# Fitting a nanobody to a papain-family peptidase domain

Our target was a peptidase C1A papain C-terminal domain-containing protein from Heterotrichida: MIANGLTSDKLYPYMATEGTCKQGLVTSANMTSFNDVPPNDSSVLYLAVSKQPVSAAVDADPYIWQNYKGGVISRNCGTTLNHGVLIVGYNSISNPPYWIIKNSFGQSWGESGYIRLAVVQGEGVCGVQQQTSYPNIK

Our starting binder was this nanobody: QVQLQESGGGLVQAGGSLRLSCAASGTTLIIYNLGWYRQAPGKERELVAGIAAGGLTIYADSVKSRFTISRDNAKNTVYLQMNSLKPEDTAVYYCAAKFVGGPRTPYWGQGTQVTVSS

Here is the predicted structure of the unmutated complex.
Amino acid sequence: MIANGLTSDKLYPYMATEGTCKQGLVTSANMTSFNDVPPNDSSVLYLAVSKQPVSAAVDADPYIWQNYKGGVISRNCGTTLNHGVLIVGYNSISNPPYWIIKNSFGQSWGESGYIRLAVVQGEGVCGVQQQTSYPNIK
Amino acid sequence: QVQLQESGGGLVQAGGSLRLSCAASGTTLIIYNLGWYRQAPGKERELVAGIAAGGLTIYADSVKSRFTISRDNAKNTVYLQMNSLKPEDTAVYYCAAKFVGGPRTPYWGQGTQVTVSS
Repeated sequence: MIANGLTSDKLYPYMATEGTCKQGLVTSANMTSFNDVPPNDSSVLYLAVSKQPVSAAVDADPYIWQNYKGGVISRNCGTTLNHGVLIVGYNSISNPPYWIIKNSFGQSWGESGYIRLAVVQGEGVCGVQQQTSYPNIK
Repeated sequence: QVQLQESGGGLVQAGGSLRLSCAASGTTLIIYNLGWYRQAPGKERELVAGIAAGGLTIYADSVKSRFTISRDNAKNTVYLQMNSLKPEDTAVYYCAAKFVGGPRTPYWGQGTQVTVSS
């Protein structure tokens, strides 16, 4: 389930430069299974989630995560990443806008196993916007 | 510091199964994207399977439906279950670990040999 609402396809490309060695030595193979999403940027993350589910990491230690029962969390969560989750969608027209996230604590936790975190600038609620990636299919 | 150690390789007849394990020390893998790669003699190292911190998986076409990647964060270990093995699966298998935003070069294990006899 993916909500509408990304309003711009403007994406600032992230450019990474690999070093090359003129001595003919082969560099270590890079891990190519996943593409990193630039961190701490809700606009770029919206674009990625609009195309496929996105793996993320969160701070799941706080009470507000552990005992989550429903609603949109917008504060009182830390940003020290210790748990992997899946961003499966968003609602960008609600107030506040929110990510829809599948957790792994079973269907009795939260909203049938899901949690909603408000979209904010920066690291994201519970740190959810810090370390995101999606499969490199091809 | 961070070290990855593969195990579970060996000689197996075609049609058989093996389970590879890769245990990490020096860090916890829970926020890492993990993968298995393989390299046959004279060939480039190729992706076999990957599993992201959030559970998304990817497989090479040549191993889909036969291989299953999984992770056990409590044991700090990633697994590759290899069923219906074929001689062309013969290779050295390596595990890899990288967290998002970290260095582009992942941590690599030392490799474990898998040999599938006809």

Every structure and binding outcome here was computed, and none was measured. Numbering runs sequentially along each chain, without an antibody scheme.

Let's begin with the site. The target's Phe34 lay on a strand, against the binder's Asn33 and Ala52. CDR1 reached target Leu81 through His83, CDR2 met target Ser55, Leu86 and Pro135, and Lys98 in CDR3 formed a salt bridge with target Asp36. The framework rested along target residues 29 to 33.

## 1. Positions 30 and 52

Threonine in place of Ile30 and tyrosine in place of Ala52 were expected to lower the binder's affinity sharply. In CDR1, Ile30 had rested against target Asn82 and His83, while Ala52 in CDR2 had met target Phe34. The variant could not be placed reliably, so we had no new contacts to read. A tyrosine ring may have been too large, but either substitution could have been responsible. The starting design remained the running best.

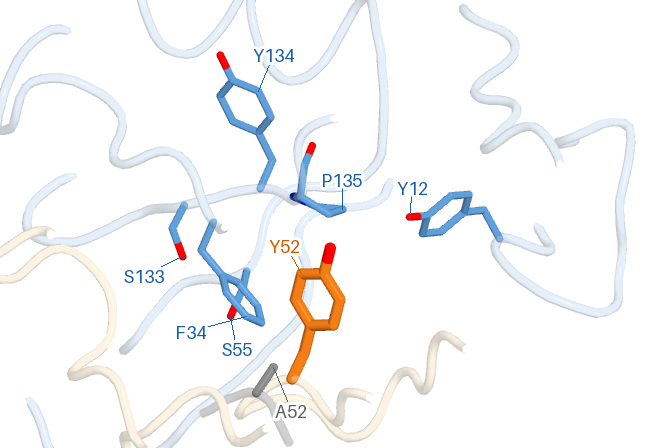
Tyrosine in place of Ala52 near target Phe34, Ser55 and Pro135, with the old side chain gray, the new one orange and target residues blue. In every panel, a dashed line is a polar contact in that particular model; the text follows the consensus of the predictions, so the two can differ.

## 2. Position 52

Given only leucine in place of Ala52, the binder was predicted to bind less strongly. Leucine kept the contact with target Phe34 and also reached Ser55, Tyr134 and Pro135. But the binder shifted, losing contacts with target His83 and Val54 and the hydrogen bond from its own Tyr37 to the target's Thr32 backbone. Making room for leucine apparently cost more than it earned, and alanine stayed.

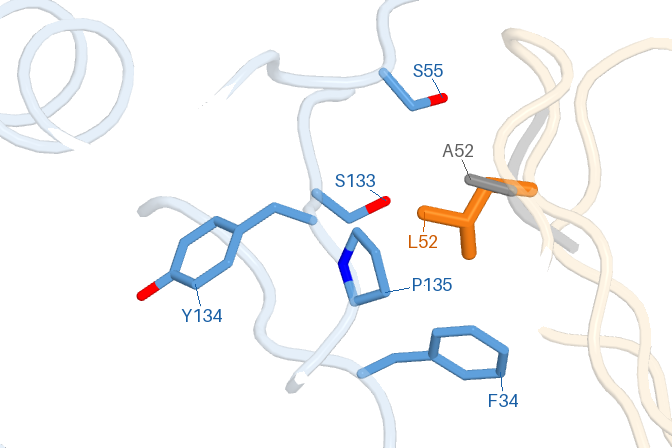
Leucine in place of Ala52, with target Phe34, Ser55, Tyr134 and Pro135.

## 3. Positions 54, 104 and 106

The variant with serine in place of Gly54, serine in place of Arg104 and isoleucine in place of Pro106 gained predicted affinity. Gly54 in CDR2 had offered target Ser55 a backbone hydrogen bond. Serine kept it, added a side-chain hydrogen bond to the same residue, and nestled against target Val85 and Leu86.

In CDR3, Pro106 had leaned on target Asn30 and Met31, and Arg104 had grazed them, but neither replacement made a lasting contact. Some contacts elsewhere, with target His83, Thr32 and Pro53, also went. Ser54 looked the likeliest source of the gain, though it was never tested alone. All three substitutions entered the running best.

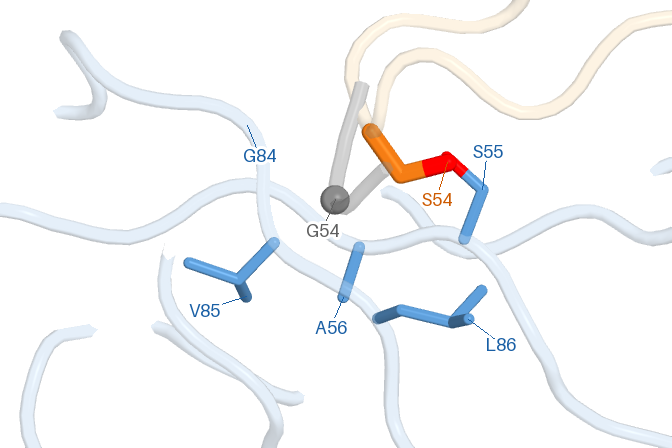
Serine in place of Gly54, with target Ser55, Val85 and Leu86.

## 4. Positions 35 and 53

Relative to the running best, lysine in place of Gly35 and proline in place of Ala53 made a poorer predicted binder. Gly35 in CDR1 had had no stable partner, and lysine only brushed target Met31 through Ser33. Proline in CDR2 skimmed target Ser55, Ala56 and Gly84, as alanine had. The binder moved, its Ile30 regaining target His83 while its Ile31 left target Ala57 and Asn82. Either lysine's length or proline's stiffness could have caused that, and neither was kept.

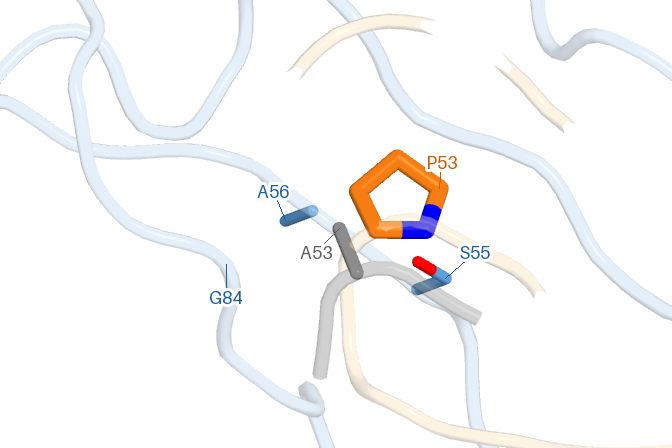
Proline in place of Ala53, with target Ser55, Ala56 and Gly84.

## 5. Positions 33 and 101

With alanine in place of Asn33 and tyrosine in place of Gly101, the binder's modelled hold loosened greatly. Asn33 in CDR1 had pressed against target Phe34 and hydrogen-bonded to Ser133, whereas alanine merely grazed the ring. In CDR3, the backbone bond to target Asp36 disappeared. The binder sat differently altogether, its tyrosine lying against target Thr80 and Leu81 and making a backbone hydrogen bond to Gln131. The original polar contacts had perhaps set the orientation. Both substitutions were dropped.

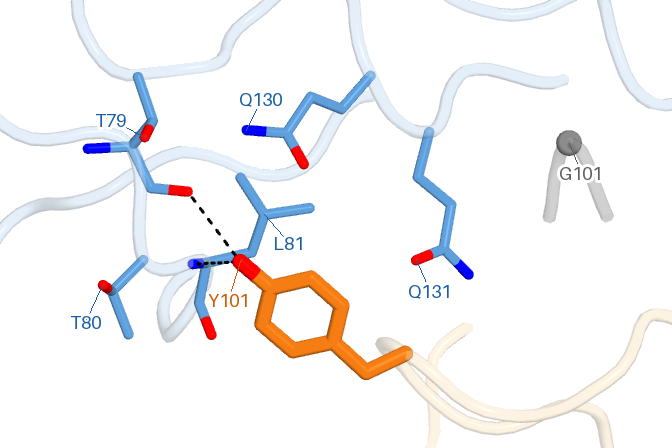
Tyrosine in place of Gly101 near target Thr80, Leu81 and Gln131, with the old binder overlaid on the new pose.

## 6. Position 50

Following the substitution of tryptophan in place of Gly50, the complex was computed to be far less stable. This CDR2 glycine had lain just within reach of target Phe34, and the variant had no dependable binding arrangement. Most likely the gap could not hold an indole ring, and glycine stayed.

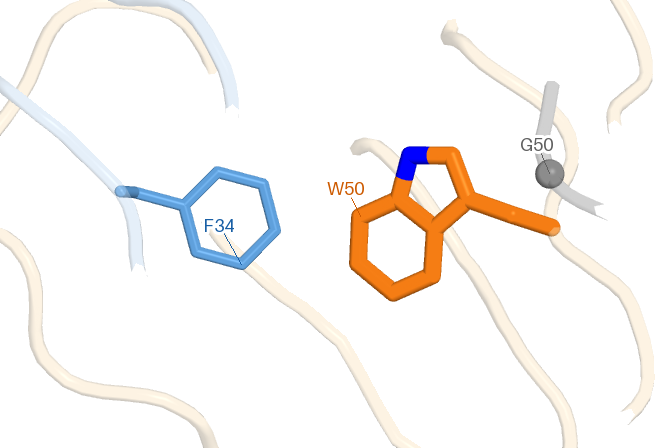
Tryptophan in place of Gly50, with target Phe34.

## 7. Positions 96, 97 and 106

Isoleucine in place of Ala96, serine in place of Ala97 and glutamate in place of Ile106 were expected to reduce affinity severely. None of the old CDR3 residues had steadily touched the target, and the variant's placement was uncertain, so contacts did not explain this result. The loop's shape may have been disturbed. The running best stood.

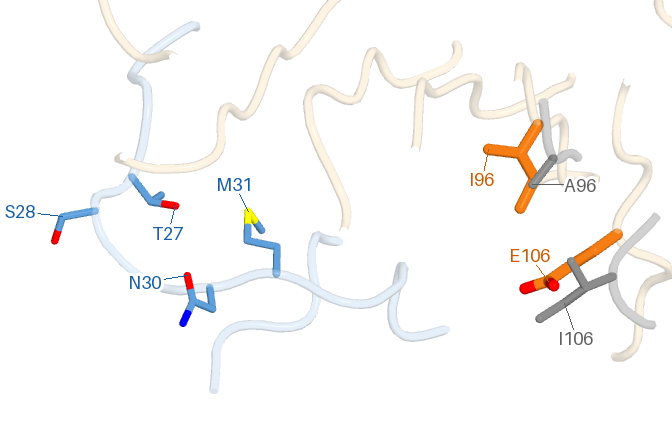
Glutamate in place of Ile106 and isoleucine in place of Ala96, with target Ser28, Asn30 and Met31.

## 8. Positions 30, 54 and 99

Edited to carry leucine in place of Ile30, tyrosine in place of Ser54 and tryptophan in place of Phe99, the binder was predicted to bind much less strongly. Ile30 had met target Asn82, Ser54 had bonded to target Ser55, and Phe99 in CDR3 had rested on target Gln131. No trustworthy complex emerged. Tyrosine plausibly overfilled the space that suited serine, although we could not separate the three effects. None was carried forward.

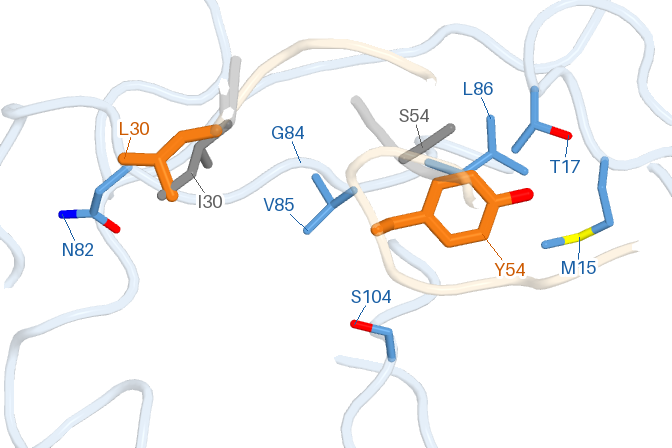
Tyrosine in place of Ser54 and leucine in place of Ile30, with target Asn82, Val85 and Leu86.

## 9. Positions 34 and 59

The variant with asparagine in place of Leu34 and leucine in place of Tyr59 lost a great deal of predicted affinity. Tyr59 in CDR2 had lain against target Glu18 and bonded backbone to backbone with target Gly19. Leu34 in CDR1 had made no lasting contact, but this position usually points into a nanobody's core, where a polar group is costly. Without a reliable pose, the cause stayed open, and both original residues remained.

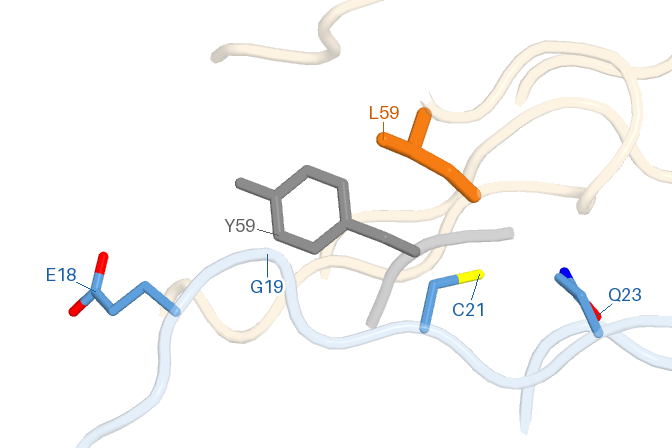
Leucine in place of Tyr59, with target Glu18 and Gly19.

## 10. Position 50

Compared with the running best, alanine in place of Gly50 made a roughly equivalent binder in the prediction. Its methyl group settled against target Phe34, which glycine had only brushed. Recall the tryptophan: this spot seemed to tolerate a little bulk without rewarding it. The running best kept glycine.

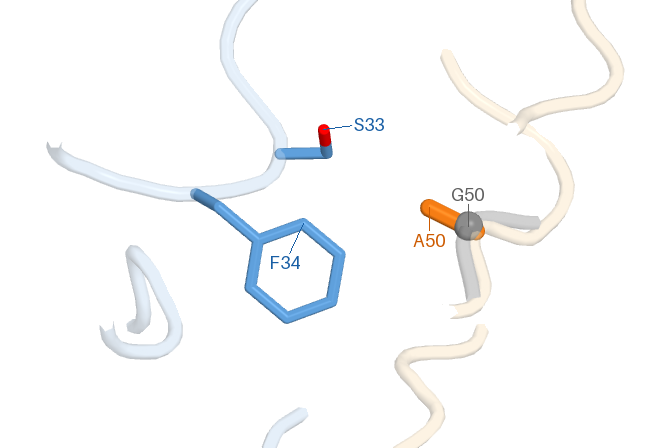
Alanine in place of Gly50, with target Ser33 and Phe34.

## 11. Position 35

With aspartate in place of Gly35, the binder's computed hold tightened. Where glycine had lacked a partner, aspartate hydrogen-bonded to target Ser33. The binder shifted, and its framework Leu47 came against target Met31. Here we could credit a single substitution. A short hydrogen-bond acceptor apparently suited the serine hydroxyl, with which the earlier lysine had formed no bond. Asp35 joined the running best.

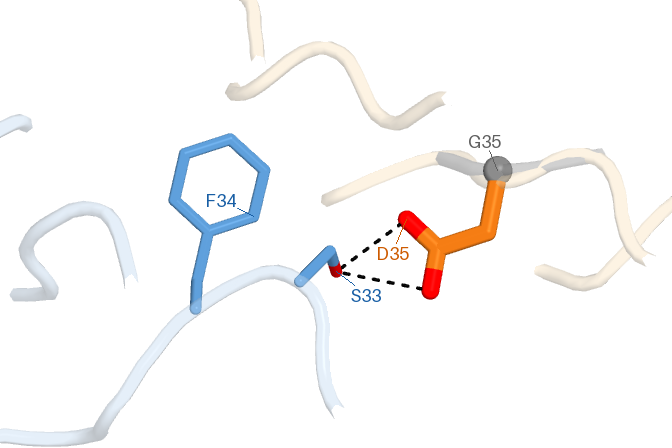
Aspartate in place of Gly35 near target Ser33 and Phe34, with the old binder overlaid on the new pose.

## 12. Positions 58 and 99

Following the substitutions of valine in place of Ile58 and glutamine in place of Phe99, the complex was predicted to be more stable. In CDR2, the smaller valine kept target Ser33 and Phe34 and exchanged Asn136 for the nonpolar Pro135 and Ile137. Glutamine only grazed target Asp36 and Gln131, giving up phenylalanine's firmer contact with the latter.

As the binder resettled, its Ile30 reached target His83, its Leu56 reached target Phe34, and its Ile31 traded target Ala57 and Asn82 for Gln131. Trimming either side chain may have allowed a better fit. Both substitutions were carried forward.

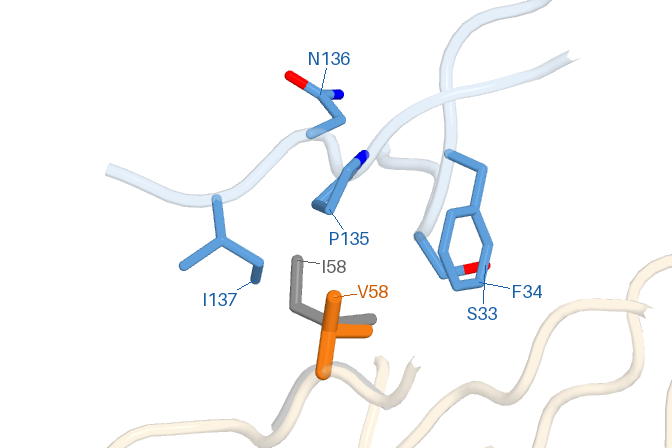
Valine in place of Ile58, with target Ser33, Phe34, Pro135, Asn136 and Ile137.

## 13. Positions 30, 53 and 58

Histidine in place of Ile30, leucine in place of Ala53 and tryptophan in place of Val58 were expected to lower affinity steeply. Ile30 had met target Asn82 and His83, Ala53 had skimmed the surface around target Ser55, and Val58 had fitted against target Phe34 and Pro135. The variant found no convincing position. Crowding was a reasonable guess, with no single culprit, and the running best was unchanged.

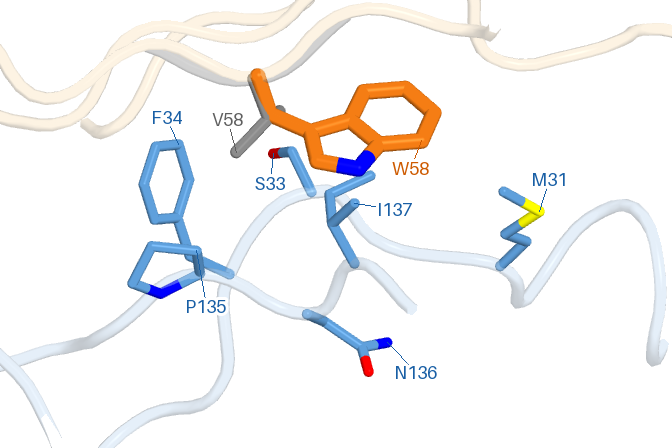
Tryptophan in place of Val58 near target Phe34, Pro135 and Ile137, with the variant overlaid on the earlier design's pose.

## 14. Position 52

When the running best received leucine in place of Ala52, it was predicted to bind far less strongly. Alanine had still been resting on target Phe34. Leucine had shifted the starting design, but this time no reliable complex formed at all, suggesting that the adjusted interface had less room to give. Alanine stayed.

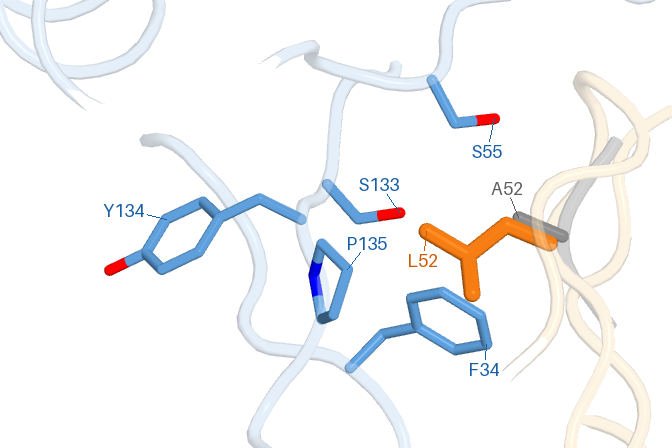
Leucine in place of Ala52 near target Phe34, Ser55 and Pro135, with the variant overlaid on the earlier design's pose.

## 15. Positions 54 and 58

The variant with glycine in place of Ser54 and tyrosine in place of Val58 lost much of its predicted affinity. Its placement was too uncertain to interpret. Glycine necessarily removed the hydroxyl that had bonded to target Ser55, and tyrosine may have crowded valine's patch beside target Phe34 and Pro135. Either could have mattered, and neither was kept.

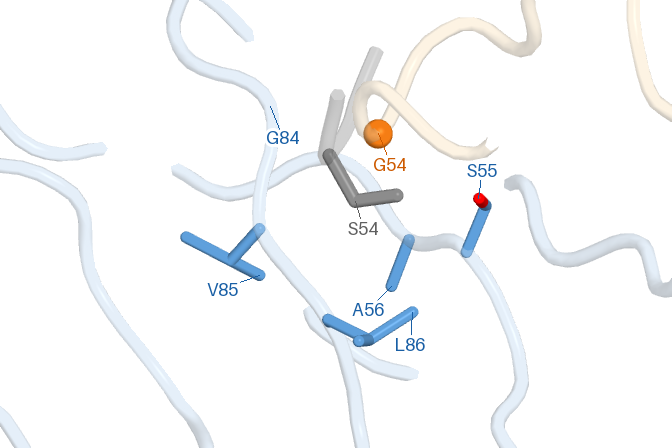
Glycine in place of Ser54, with target Ser55, Val85 and Leu86.

## What this target asked of a binder

The best design overall came from variant 12: QVQLQESGGGLVQAGGSLRLSCAASGTTLIIYNLDWYRQAPGKERELVAGIAASGLTVYADSVKSRFTISRDNAKNTVYLQMNSLKPEDTAVYYCAAKQVGGPSTIYWGQGTQVTVSS

It carried Asp35, Ser54, Val58, Gln99, Ser104 and Ile106. Its interface was modelled with confidence, and it was predicted to bind far better than the start.

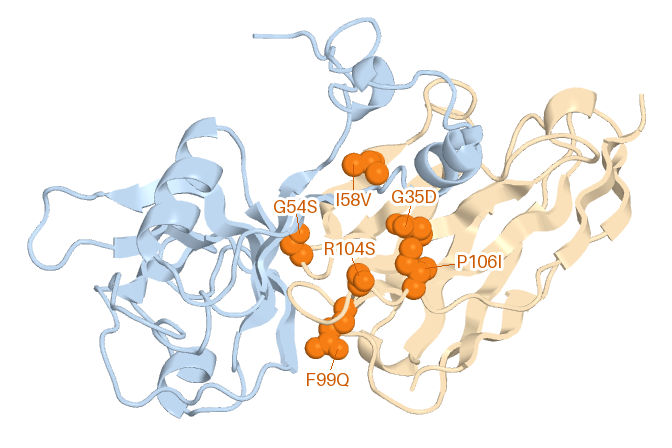
The final complex, with the target pale blue, the binder pale orange and side chains that differ from the start as orange spheres.

So what should we take away? Around target Phe34 and Pro135, the predictions favored a close nonpolar fit from CDR2: glycine or alanine at 50, alanine at 52, leucine at 56 and valine at 58. They favored short polar side chains facing the target's serines, pairing binder Asn33, Asp35 and Ser54 with target Ser133, Ser33 and Ser55, respectively. The best design also retained Ile30, Ile31 and Val100 as nonpolar contacts, and held target Asp36 through Lys98 and the Gly101 backbone, though none of these was tested alone.

Above all, the predictions argued against extra bulk in CDR2. That was clearest for tryptophan at 50 and leucine at 52, while aromatic rings at 54 and 58 fared badly but were tried only alongside other substitutions. What they favored was a compact surface with well-placed hydrogen bonds.